# Mutating a minibinder against IscX

The site on IscX, a bacterial Fe-S assembly protein, posed a problem of mixed chemistry. Exposed aromatic and aliphatic side chains lay among glutamates, a lysine and the polar backbone of a short loop. A binder had to cover the greasy surface while offering partners to any polar groups it took out of water.

Target sequence: MNWTDSLDIAIALNDAYPKINPCIVNFVDLRQMVIALNEFDDDVNKSGEKILEVIQMNWIEERE

Starting minibinder, 82 residues: RPFTEDDRAFARLVALLLERWAARNGGVSERIVEFAREYVASNIKGGSGDVEYYLKNPDRLQRFFERQLDRIAAEDARAAAR

Here is the predicted structure of the unmutated complex.
Amino acid sequence: MNWTDSLDIAIALNDAYPKINPCIVNFVDLRQMVIALNEFDDDVNKSGEKILEVIQMNWIEERE
Amino acid sequence: RPFTEDDRAFARLVALLLERWAARNGGVSERIVEFAREYVASNIKGGSGDVEYYLKNPDRLQRFFERQLDRIAAEDARAAAR
């Protein structure tokens, strides 16, 4: 699972952190949460703010 | 990390967006005020990367922030209708 798999990442985050409010998560914490996912296997340095923004929006939508 | 000029500018930008949204929507709920406060605090805590991104891309901040306000307002309206 790579940085560009934004929906799959969001689904995994929602399962892993059911009590965290994704609407207020900052990018530093979000990056760390994605890297900590067991399914995640990509270069930790490839996370730009644009992709983190997409992941956050997908996570918010998944929570609904 | 030290509270910076960019942190202050970010907080002011969010406050401006909230005021403009409130004018268009006839006010704000306590939930919206608390969200805005938490959102600013979280992004400032995250550091210069978050804040600088949004200061350089204010249109993205506006879209994201207003979308969350609209979402909360819709939830508030559903709760009031119950």
């Amino acid at each position: 699972m790579n940085w560009t798999d934004s929906l799959d990442i969001a689904i995994a985050l929602n399962d892993a952190y059911p009590k965290i409010n994704p609407c207020i998560v900052n990018f530093v914490d979000l990056r760390q949460m994605v890297i900590a996912l067991n399914e995640f296997d990509d270069d930790v340095n490839k996370s730009g703010e644009k992709i983190l923004e997409v992941i956050q929006m997908n996570w918010i939508e998944e929570r609904e | 990390r030290p509270f910076t000029e960019d942190d202050r500018a970010f907080a002011r930008l969010v406050a401006l967006l909230l005021e403009r949204w409130a004018a268009r929507n006839g006010g704000v709920s306590e939930r919206i005020v608390e969200f805005a406060r938490e959102y600013v605090a979280s992004n400032i805590k995250g550091g210069s990367g978050d804040v600088e991104y949004y200061l350089k891309n204010p249109d993205r901040l506006q879209r994201f922030f207003e979308r969350q306000l609209d979402r909360i307002a819709a939830e508030d309206a559903r709760a009031a209708a119950r």

Nothing here was measured; every structure and every effect on binding was predicted.

In the starting model, binder helix 2 lay against the target from Cys23 to Asn26, helix 3 covered target Phe27, and helix 4 followed the target helix bearing Glu53, Met57 and Ile60. Each mutant was built on and compared with the template, meaning the best design up to that point.

## K45R/D50Q/Y53W/R67L

K45R/D50Q/Y53W/R67L on the binder moved predicted binding up relative to the starting design. In helix 3, Gln50 kept the aspartate's hydrogen bond to the backbone of target Phe27 while shedding a negative charge, which may have suited this acidic target. Trp53 packed against target Glu53 where tyrosine had hydrogen-bonded to it, and binder Tyr54 picked up a bond to that glutamate.

In helix 4, Leu67 stayed on target Met57 but gave up the salt bridge to Glu61. Arg45, in helix 2, only grazed target Asn26, as lysine had. No single mutation could be credited, and all four entered the template.

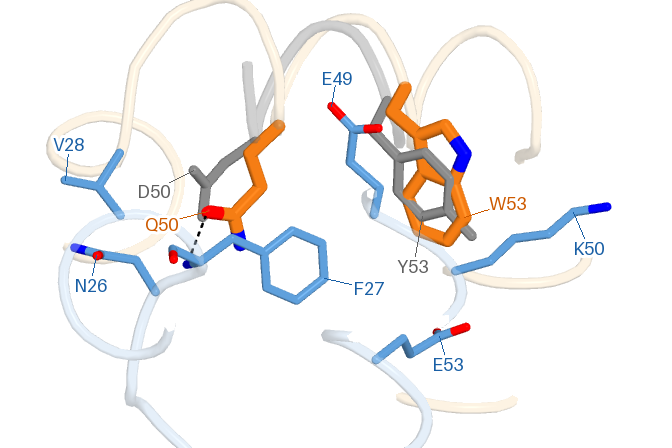
Y53W and D50Q near target Asn26, Phe27 and Glu53, with old side chains in gray, new ones in orange and target residues in blue. These views use one predicted model apiece and draw its polar contacts as dashes; only those that persist from model to model count as bonds in the text.

## W53Y/Q62R

Versus the template, W53Y/Q62R was predicted to bind worse. Tyr53 kept the packing against target Phe27, Glu49, Lys50 and Glu53 and regained its hydrogen bond to Glu53. Position 62, in helix 4, made no lasting contact as either residue. The contacts did not explain the loss, and the template stood.

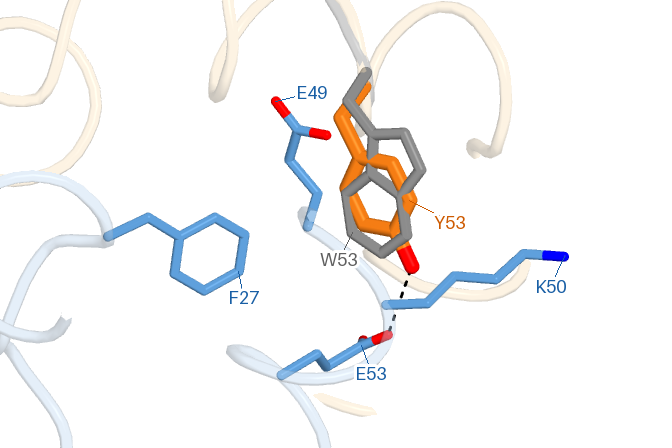
W53Y among target Phe27, Glu49, Lys50 and Glu53.

## F35H/G49E/F64N

The computed affinity of F35H/G49E/F64N came out behind the template's. Binder Phe64 had covered target Gln56, Met57 and Ile60, and asparagine exchanged that packing for hydrogen bonds to Glu53 and Gln56. In helix 2, His35 held target Cys23 but lost Ile24, while the binder's new Glu49 sat near the target's own Glu49. Lost hydrophobic burial and charge repulsion were both plausible causes.

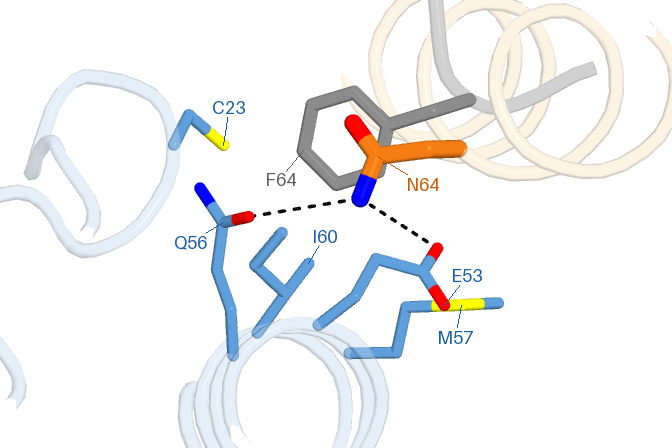
F64N with target Glu53, Gln56, Met57 and Ile60.

## G46M/G49H/R71Y

Under G46M/G49H/R71Y, the modelled interaction was strongly disfavoured. In the template, Gly46 had brushed target Asn26 and Val28, Gly49 had brushed target Glu49, and Arg71 had formed a salt bridge with target Glu64. The mutant could not be placed reliably, so crowding at the glycines and loss of the ion pair remained conjectures.

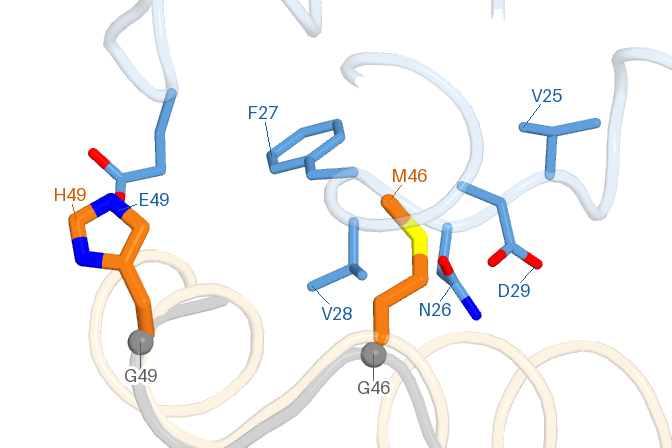
G46M and G49H laid onto the template's pose, near target Asn26, Val28 and Glu49.

## Y54S/R63G/F64Y/L67V

Next came Y54S/R63G/F64Y/L67V, which greatly diminished predicted binding. No dependable complex emerged. Binder Tyr54 had packed against target Phe27 and hydrogen-bonded to Glu53, a span serine probably could not cover. In helix 4, glycine and valine may have weakened the helix around position 64, which had faced target Met57 and Ile60.

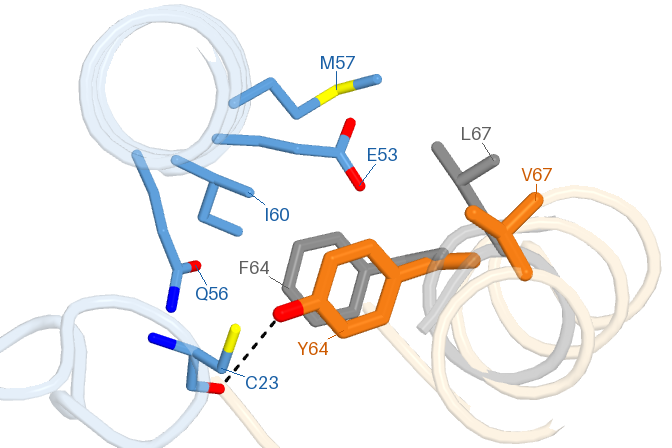
F64Y and L67V beside target Gln56, Met57 and Ile60.

## N43V/W53Y

N43V/W53Y was expected to bind more strongly than the template. Tyr53 again donated a hydrogen bond to target Glu53, and binder Arg60 resumed packing against that glutamate, although Gln50 lost its packing with target Asn26. Val43, in helix 2, lightly touched target Asn26, where asparagine had made no stable contact.

Since W53Y had lost ground alongside Q62R, the accompanying mutation evidently mattered: Val43 may have helped, Arg62 may have hurt, or both. N43V/W53Y was carried forward.

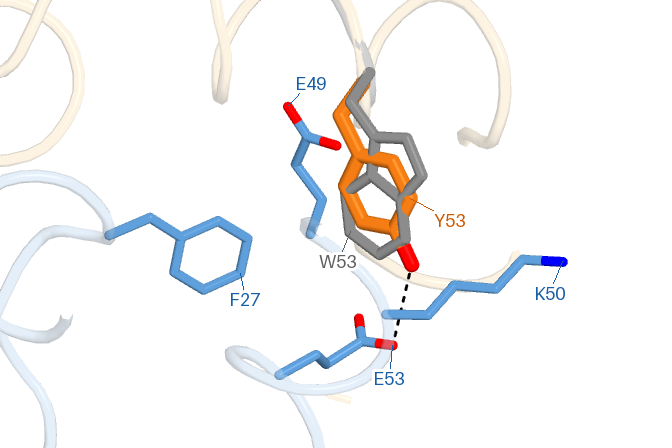
W53Y against target Phe27, Glu49, Lys50 and Glu53.

## Q50W/R60N/Q68I

Q50W/R60N/Q68I sent predicted binding sharply down from the new template, leaving no trustworthy pose. Tryptophan may have been too bulky where Gln50 had bonded to the backbone of target Phe27, and neutral Asn60 could not replace arginine's salt bridge to target Glu53. Binder Gln68 had only skimmed target Cys23, Met57 and Ile60.

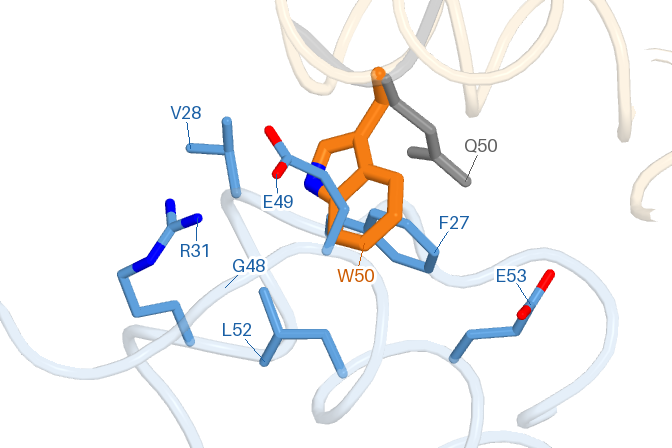
Q50W laid onto the template's pose, near target Phe27, Val28, Glu49 and Leu52.

## E38M/S42T/Q50N

Against the template, E38M/S42T/Q50N was predicted to bind far worse, and its position on the target was unresolved. Ser42, in helix 2, had hydrogen-bonded to the backbone of target Ile24 and Asn26, and Gln50 to that of Phe27. Such bonds demand close geometry, so even threonine's extra methyl or asparagine's shorter reach could have disturbed them. Binder Glu38 had been only marginally in contact with target Ile24.

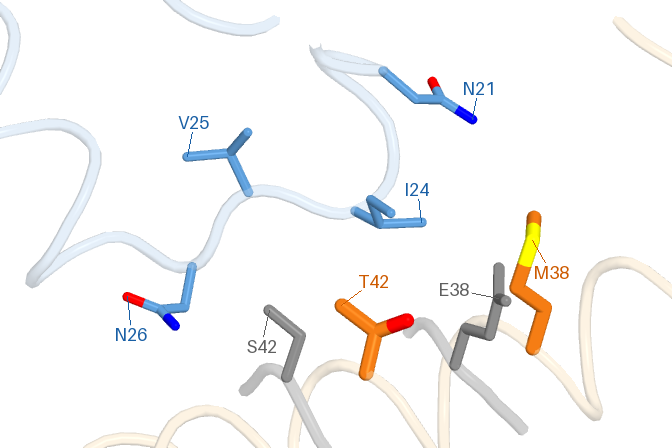
S42T and E38M beside target Asn21, Ile24, Val25 and Asn26.

## G46Y/R71Q

The modelled affinity of G46Y/R71Q fell far behind the template's. Tyr46 gained packing against target Val28, and binder Ser42 added a hydrogen bond to target Asn26. Gln71, however, offered target Glu64 only a hydrogen bond in place of arginine's packing and salt bridge. The lost charge or strain from replacing glycine may have outweighed the gains, though the contacts hardly explained so large a drop.

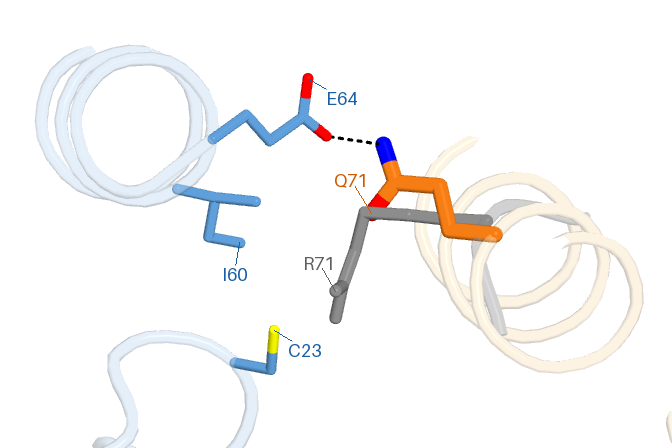
R71Q with target Cys23, Ile60 and Glu64.

## E38W/Y53N/R71W

With E38W/Y53N/R71W, the predicted interaction was heavily disfavoured, and no credible arrangement was found. Asn53 lacked the ring that had lain against target Phe27, Glu49 and Lys50, while Trp71 had no charge to pair with target Glu64. Either could have contributed, as could the bulk of Trp38 near target Ile24.

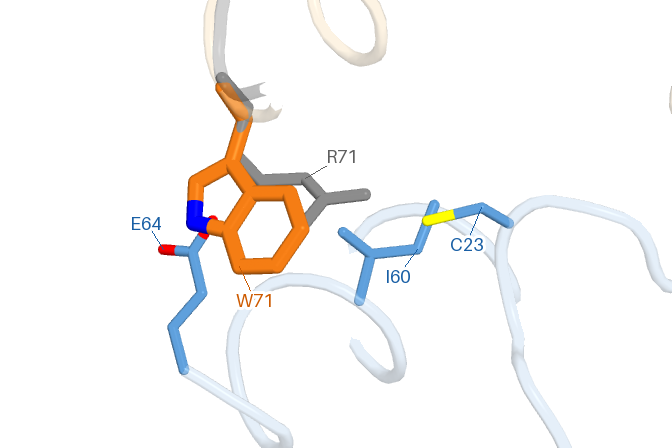
R71W laid onto the template's pose, beside target Cys23, Ile60 and Glu64.

## V28L/F64Y

The next mutant, V28L/F64Y, left computed binding essentially unaffected. Binder position 28, in a loop, stayed out of the interface. Tyr64 preserved the packing on target Gln56, Met57 and Ile60 and added hydrogen bonds to Gln56 and the Cys23 backbone. Elsewhere, binder Tyr54 lost its bond to target Glu53, and Arg71 its packing on target Glu64.

Tyrosine therefore seemed tolerated, suggesting that the earlier collapse involving F64Y owed more to its companions. Neither mutation was kept.

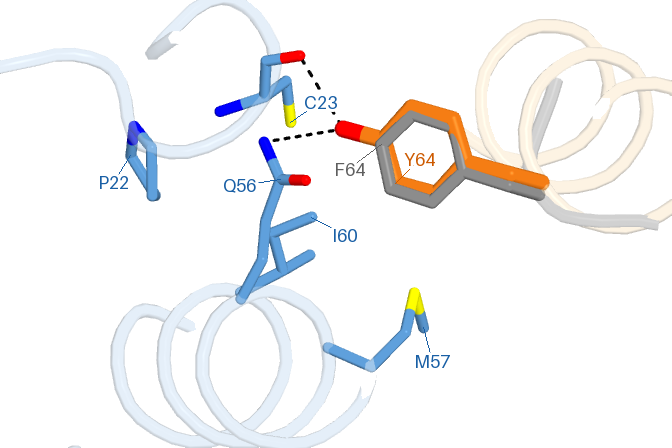
F64Y among target Cys23, Gln56, Met57 and Ile60.

## G46D/Q50D/L67R

G46D/Q50D/L67R was expected to bind much less strongly than the template. Asp50 and Arg67 restored their starting contacts, including the salt bridge to target Glu61, but Asp46 put a carboxylate near target Asp29, and binder Tyr54 lost its bond to target Glu53. Repulsion from the added acids was a reasonable reading.

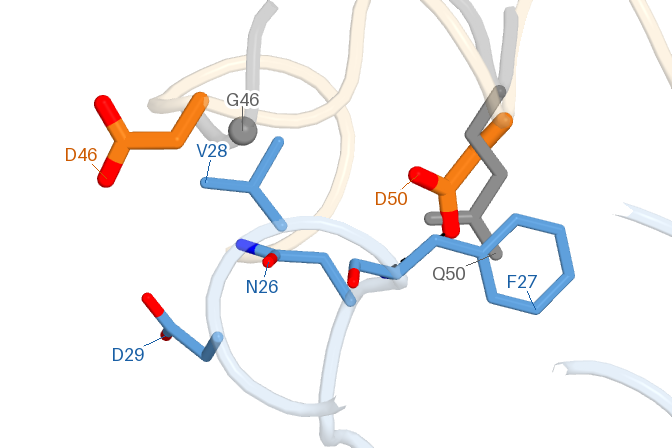
Q50D and G46D near target Asn26, Phe27, Val28 and Asp29.

## V14M/Q50S/Y53W

V14M/Q50S/Y53W took predicted binding far below the template. Ser50 rested on target Val28 and lost the bond to the Phe27 backbone, which binder Tyr54 took up at the expense of its bond to target Glu53. Trp53 also left that glutamate, along with target Lys50, and bonded to Glu49. Met14, in helix 1, made no persistent contact. Because tryptophan had served in an earlier template, the shortened residue 50 was the likelier source of this rearrangement.

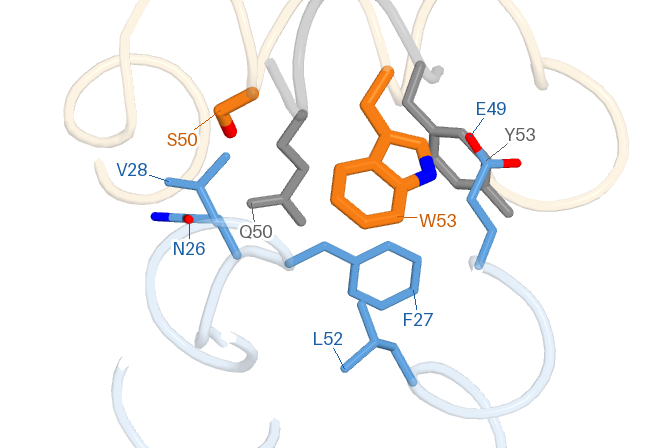
Y53W and Q50S, with the old binder laid onto the new pose, near target Phe27, Val28 and Glu49.

## E30R/A74R/D76E

Versus the template, E30R/A74R/D76E was predicted to bind better. Neither position 30 in helix 2 nor positions 74 and 76 in helix 4 engaged the target steadily, before or after, so direct contacts gave no explanation. The added positive charge may have attracted the acidic target from a distance, or the helices may have been stabilised. All three mutations joined the template.

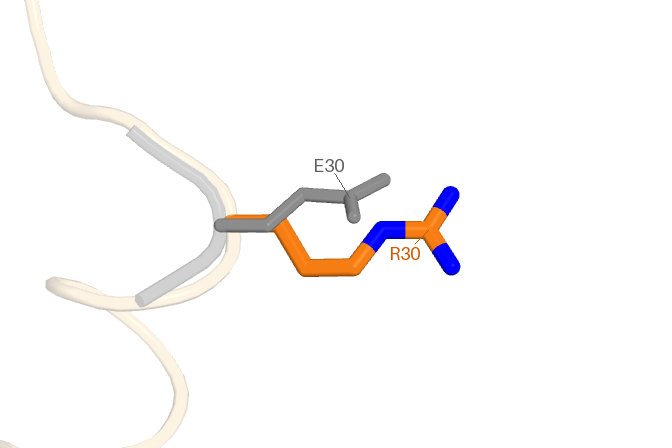
E30R on the binder, with no target residue near enough to be drawn.

## S42G/Q50S

The computed affinity of S42G/Q50S came out far behind that template's, with no reliable placement. Glycine removed the hydroxyl that had bonded to the backbone of target Ile24 and Asn26, and Ser50 had already failed once to bond to that of Phe27. The binder had probably lost its hold on this stretch of main chain.

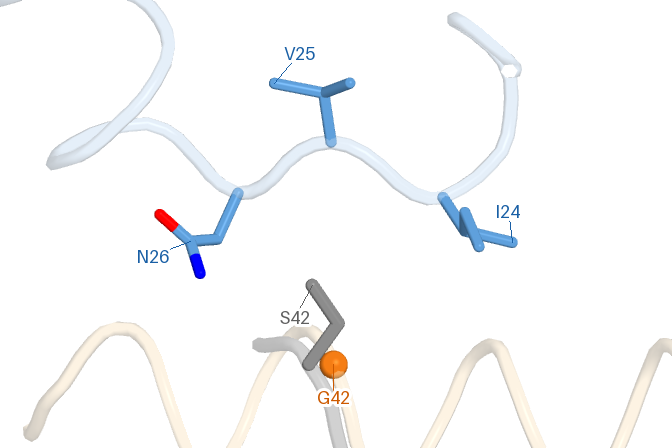
S42G beside target Ile24, Val25 and Asn26.

## S42I/R60N

Under S42I/R60N, the modelled interaction was disfavoured. Ile42 packed against target Asn26 and kept the bond made by its own backbone, but lost serine's side-chain bonds. Asn60 scarcely reached target Glu53, giving up the salt bridge, while binder Tyr54 gained packing there. Removing arginine's charge from beside target Lys50 apparently did not compensate.

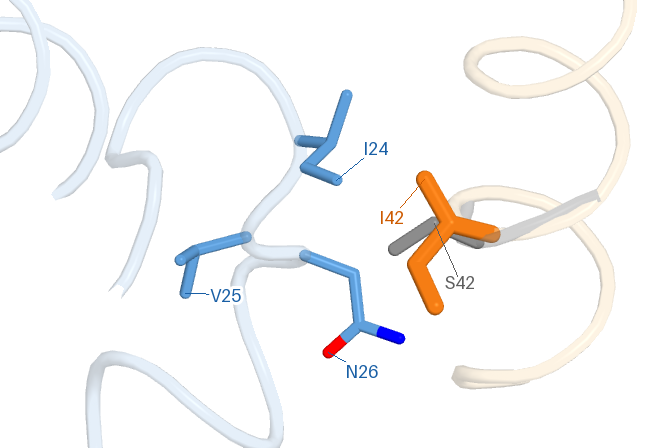
S42I beside target Ile24, Val25 and Asn26.

## Y53K/R60D/F64I/Q68F

Here the mutations were Y53K/R60D/F64I/Q68F, and predicted binding was greatly diminished. Without a convincing pose, the causes could only be inferred. The binder lost the rings that had covered target Phe27 and the Met57/Ile60 patch, Asp60 would have faced target Glu53 with like charge, and Phe68 added bulk at a glancing contact.

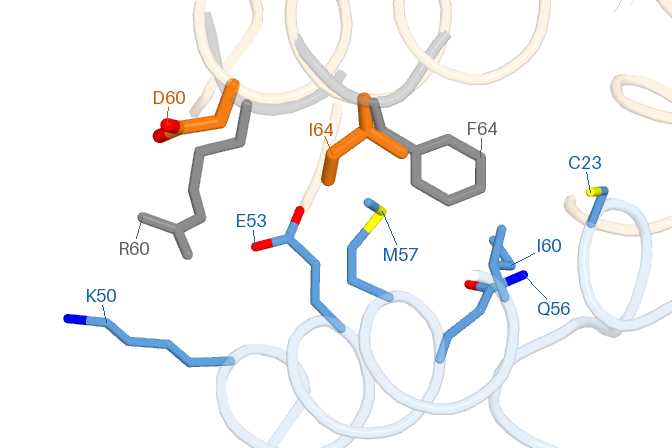
F64I and R60D laid onto the template's pose, near target Lys50, Glu53, Met57 and Ile60.

## K45R/D50Q/R67L/N43V/E30R/A74R/D76E

The best design carried these seven mutations, with position 53 back at tyrosine. It was predicted to bind far better than the start, through a confidently modelled interface.

Final sequence: RPFTEDDRAFARLVALLLERWAARNGGVSRRIVEFAREYVASVIRGGSGQVEYYLKNPDRLQRFFELQLDRIAREEARAAAR

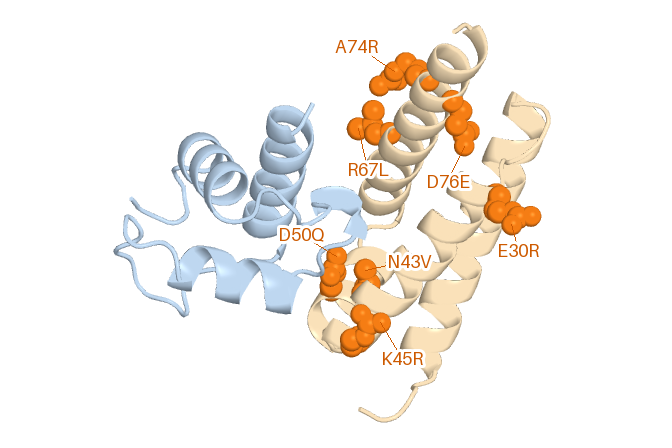
The final complex, with the target in pale blue, the binder in pale orange and side chains that differ from the start as orange spheres.

Because mutations always came in groups, preferences at single positions remained inferences. The predictions favoured aromatic cover for the hydrophobic patches: binder Phe35 on target Cys23 and Ile24, Tyr53 and Tyr54 on target Phe27, and phenylalanine or tyrosine at 64 over target Met57 and Ile60. They also favoured polar side chains sized to meet the target backbone, namely Ser42 and Gln50. Binder Arg60 and both tyrosine hydroxyls satisfied target Glu53, Arg71 paired with target Glu64, and positive charge outside the interface may have helped.

The predictions went against mutants that put bulky or acidic residues at binder Gly46 and Gly49, resized Ser42 or Gln50, removed Arg60 or Arg71, or traded the interface rings for small polar side chains.